# Substitutions in a nanobody designed against a DksA C4-type domain-containing protein

The starting design is a 121-residue nanobody (VHH) that meets its target, a DksA C4-type domain-containing protein, mainly through the CDR2 and CDR3 loops.

Target sequence: MNDADLKKRWADAQAIVDALDEQRYELVRQTEKEYLAALDALDAVDKELGDVECLRCKGCRAPIFEGDLYHGGDTPMCLECAPTYQSLIDEPEMFLDEERDHADPDRLRAEYDAHLAAGGSPDDKLVSAHG

Starting design: QVQLQESGGGLVQAGGSLRLSCAASRSISKFNAINWYRQPPGMQRELVATIYSRGRRDYADSVKGRFTISRDRARNTVYLQMNSLKPEDTGVYYCNAIRPYAGYDGTIDYWGQGTQVTVSS

Numbering runs sequentially along each chain and follows no antibody scheme. In CDR2, Tyr52, Arg54 and Arg56 face a patch that includes target Asp43, Asp46, Cys60, Arg61 and Glu80. CDR3 lies across the target's hydrophobic Met94, Phe95 and Leu96, with its Arg99 paired to target Glu91. All structures and outcomes here are computed, not measured, and real binding may differ.

Each design is compared with the reference, the best design up to that point.

## T107D

Aspartate replaces CDR3 Thr107, which has no lasting contact with the target. Predicted binding is unchanged, and the starting design remains the reference. Asp107 forms a salt bridge with target Lys58, but at the rim of the interface, competition from water may leave such a pair worth little.

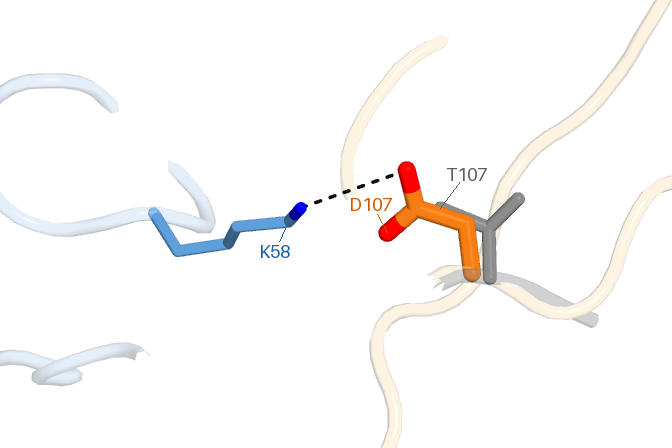
T107D beside target Lys58, with the old side chain in gray, the new one in orange and the target residue in blue. Here and below, any dashes link polar atoms that lie close in one sampled model; the description keeps to bonds found in a majority of the models.

## P100L

CDR3 Pro100, which rests against target Lys58 and Met77, becomes leucine. The calculation favors this design, and it becomes the reference. Leu100 touches the same residues, so the contacts do not readily explain the gain. Leucine may fit that surface more closely, or removing the proline ring may let the loop backbone settle more easily.

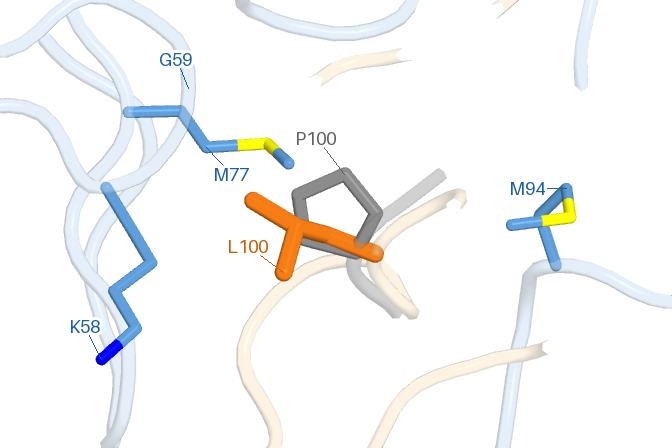
P100L with target Lys58, Gly59, Met77 and Met94.

## G103Y

Tyrosine replaces CDR3 Gly103, whose backbone hydrogen bonds to that of target Asp74. Predicted binding is improved, and G103Y joins P100L in the reference. Tyr103 keeps that bond, adds one from its backbone to target His71, and lies against target His71 and Phe95. The new side chain probably buries surface that glycine leaves uncovered.

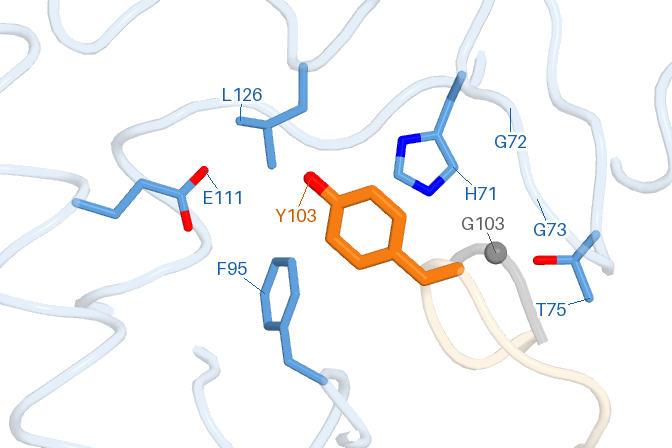
G103Y among target residues including His71, Thr75 and Phe95.

## D105G

CDR3 Asp105 becomes glycine. The aspartate touches target Asp74 and hydrogen bonds to it through the backbone, bringing negative charges close together. The substitution is predicted to be tolerated, without gain, and is not kept. Gly105 retains the backbone bond and removes the charge conflict, so either the repulsion is mild or lost side-chain contact offsets the relief.

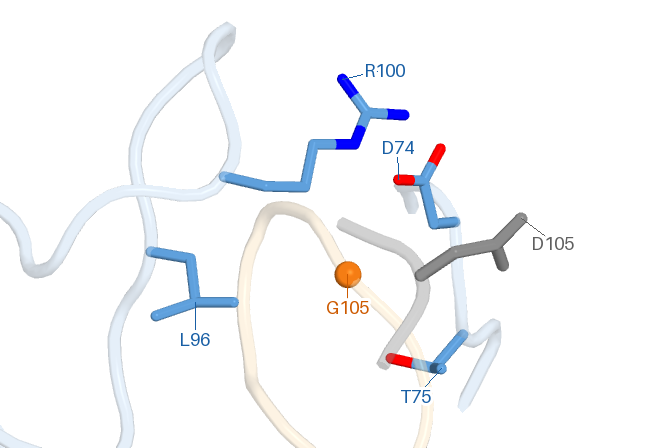
D105G with target Asp74, Thr75, Leu96 and Arg100.

## R99K

Lysine replaces CDR3 Arg99, which forms a salt bridge with target Glu91 and leans on target Met94. The calculation has no real preference, so arginine stays. Lys99 preserves both interactions, suggesting that either long, positive side chain can serve.

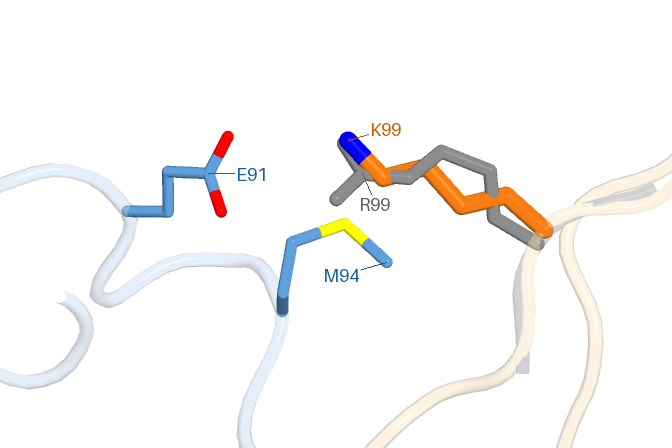
R99K with target Glu91 and Met94.

## Y103L

Binder Tyr103, lying against target His71 and Phe95, becomes leucine. This design is predicted to bind about as well as the reference, which keeps tyrosine. Leu103 still touches target Phe95 and hydrogen bonds through its backbone to target His71, although the bond to target Asp74 disappears. Hydrophobic bulk seems to matter more here than an aromatic ring.

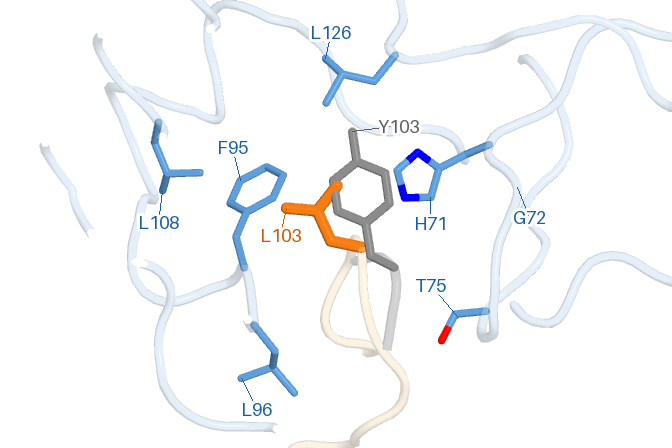
Y103L among target residues including His71, Phe95 and Leu96.

## R99T

Threonine replaces binder Arg99, the partner of target Glu91 and Met94. Predicted binding is reduced, and the substitution is dropped. Thr99 makes no salt bridge and only grazes the methionine. Together with the lysine result, this suggests that the position needs reach and positive charge, though threonine removes both at once.

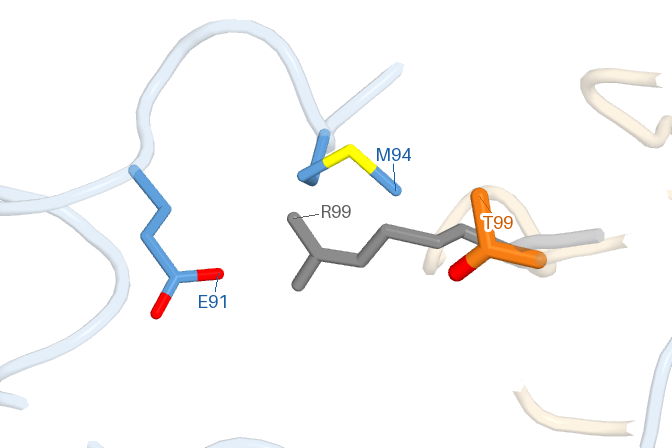
R99T with target Glu91 and Met94.

## A102V

CDR3 Ala102, which touches target Phe95 and shares a backbone hydrogen bond with target Met94, becomes valine. Predicted binding is unchanged, and alanine is retained. Val102 adds contacts with target His71 and Pro83 and a backbone bond with target Leu96. Meanwhile, binder Tyr101 and Tyr103 lose backbone hydrogen bonds to the target, so gains and losses may cancel.

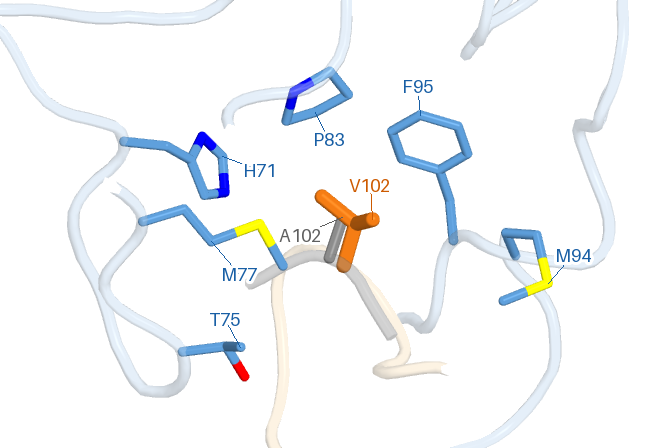
A102V among target residues including His71, Pro83, Met94 and Phe95.

## Y101L

Leucine replaces CDR3 Tyr101, which covers target Met94 and Leu96 and hydrogen bonds through its backbone to target Thr75. The substitution is predicted to be tolerated but offers no advantage, so the reference stands. Leu101 loses the hydrogen bond and keeps the hydrophobic contacts, which an aliphatic side chain can apparently supply as well.

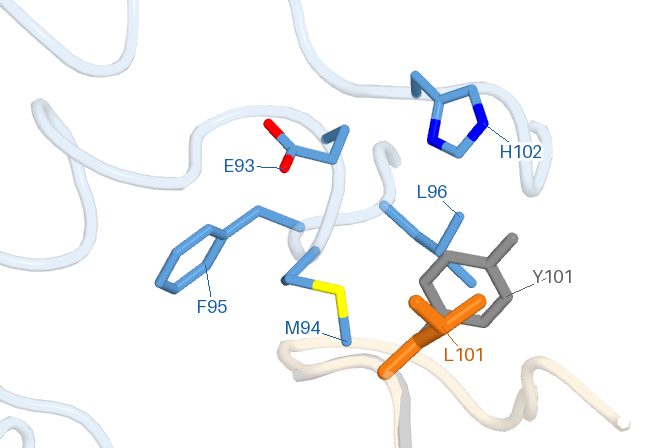
Y101L among target residues including Met94, Leu96 and His102.

## R56K

CDR2 Arg56 becomes lysine. The arginine forms salt bridges with target Asp43 and Asp46, while also touching target Arg61 and approaching the target's own Arg56. The substitution is predicted to be advantageous and enters the reference alongside P100L and G103Y. Lys56 keeps the salt bridges and the contact with target Arg61, but no longer lies close to target Arg56. Its smaller charged group may satisfy the acidic residues with less repulsion from positive neighbors.

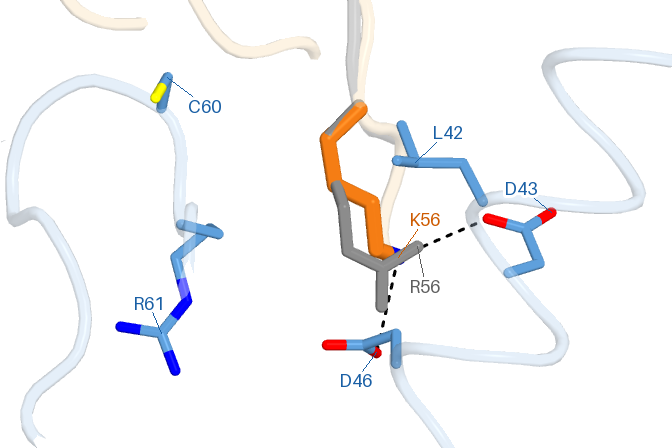
R56K among target residues including Asp43, Asp46 and Arg61.

## R54Q

Glutamine replaces CDR2 Arg54, which lies along target Cys60 and Glu80. The calculation strongly disfavors this design, and arginine stays. The complex cannot be modelled reliably, so the contacts of Gln54 are unknown. Arginine's length, or its positive charge near target Glu80, may help hold CDR2 in place, but that is a tentative inference.

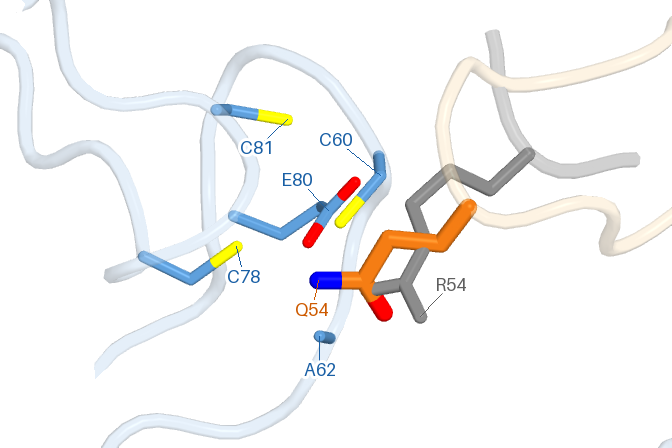
R54Q among target residues including Cys60, Cys78 and Glu80.

## D58E

CDR2 Asp58, whose negative charge sits near that of target Asp46, becomes glutamate. Predicted binding is essentially unchanged, and the substitution is not carried forward. The longer Glu58 reaches target Arg61 to form a salt bridge but remains near target Asp46, which may limit any benefit.

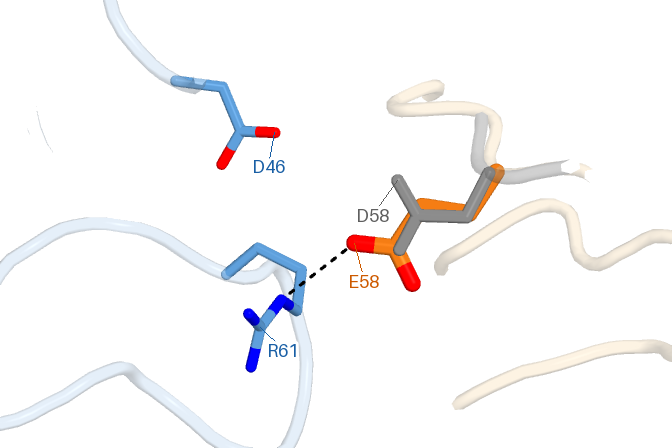
D58E with target Asp46 and Arg61.

## Y103F

Phenylalanine replaces binder Tyr103, removing the hydroxyl from the ring that meets target His71 and Phe95. The calculation treats the designs as about equal, and tyrosine remains. Phe103 keeps those contacts and the backbone bond to target His71, and also touches target Leu88. As with leucine, nonpolar bulk appears sufficient.

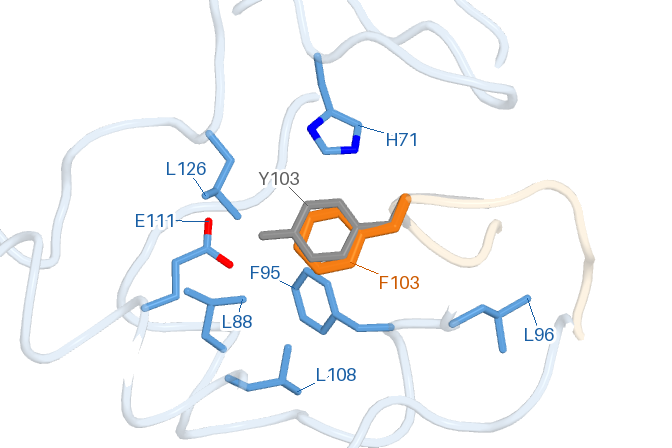
Y103F among target residues including His71, Leu88 and Phe95.

## Y52D

CDR2 Tyr52, which sits against target Cys60 and Arg61, becomes aspartate. This design is predicted to bind far worse and is set aside. Asp52 makes no consistent contact with the target, and binder Lys56 loses its hold on target Asp46 and Arg61. A new salt bridge between binder Lys30 and target Glu91 does not compensate. The ring probably seats this part of CDR2 in a way that a short carboxylate cannot, even with a target arginine nearby.

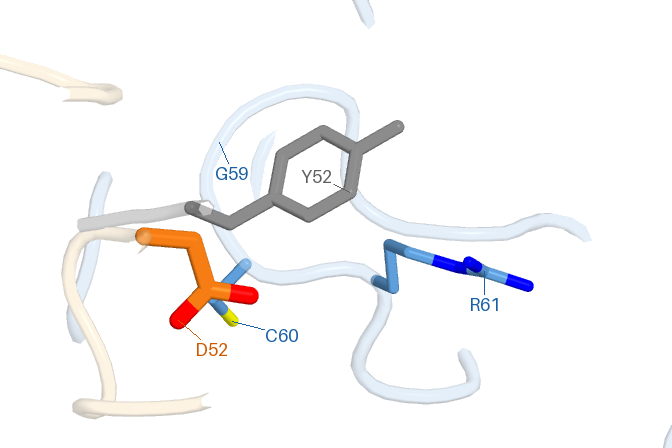
Y52D with target Gly59, Cys60 and Arg61.

## D105N

Asparagine replaces binder Asp105, which in the current reference simply touches target Asp74. The substitution is predicted to be neutral and is not kept. Asn105 makes the same contact without the charge. Along with the glycine result, this suggests that the side chain contributes little.

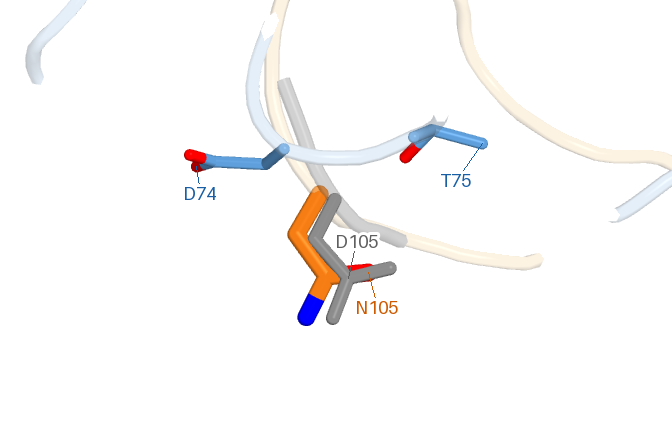
D105N with target Asp74 and Thr75.

## The design with R56K, P100L and G103Y

The best design overall carries R56K, P100L and G103Y. It is predicted to bind far better than the starting design, with moderate confidence in the modelled interface.

Final sequence: QVQLQESGGGLVQAGGSLRLSCAASRSISKFNAINWYRQPPGMQRELVATIYSRGKRDYADSVKGRFTISRDRARNTVYLQMNSLKPEDTGVYYCNAIRLYAYYDGTIDYWGQGTQVTVSS

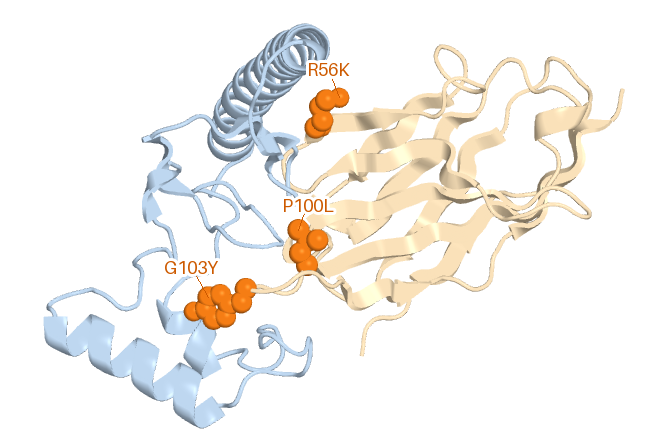
The final complex, with the target in pale blue, the binder in pale orange and the R56K, P100L and G103Y side chains as orange spheres.

## What this target wants from a binder

In CDR2, the predictions favor Tyr52 against target Cys60 and Arg61, Arg54 beside target Glu80, and a positive residue at 56 facing target Asp43 and Asp46, with lysine preferred over arginine.

In CDR3, they favor arginine or lysine at 99 to reach target Glu91, leucine over proline at 100, and a large hydrophobic side chain at 103 to cover target Phe95, where tyrosine, phenylalanine and leucine fare alike. Either tyrosine or leucine at binder position 101 can cover target Met94 and Leu96.

The predictions argue most strongly against aspartate at binder position 52 and glutamine at 54, and also against a short, neutral residue such as threonine at 99. New salt bridges from binder positions 58 and 107 bring no predicted gain, nor does removing the charge at 105 or enlarging Ala102 to valine.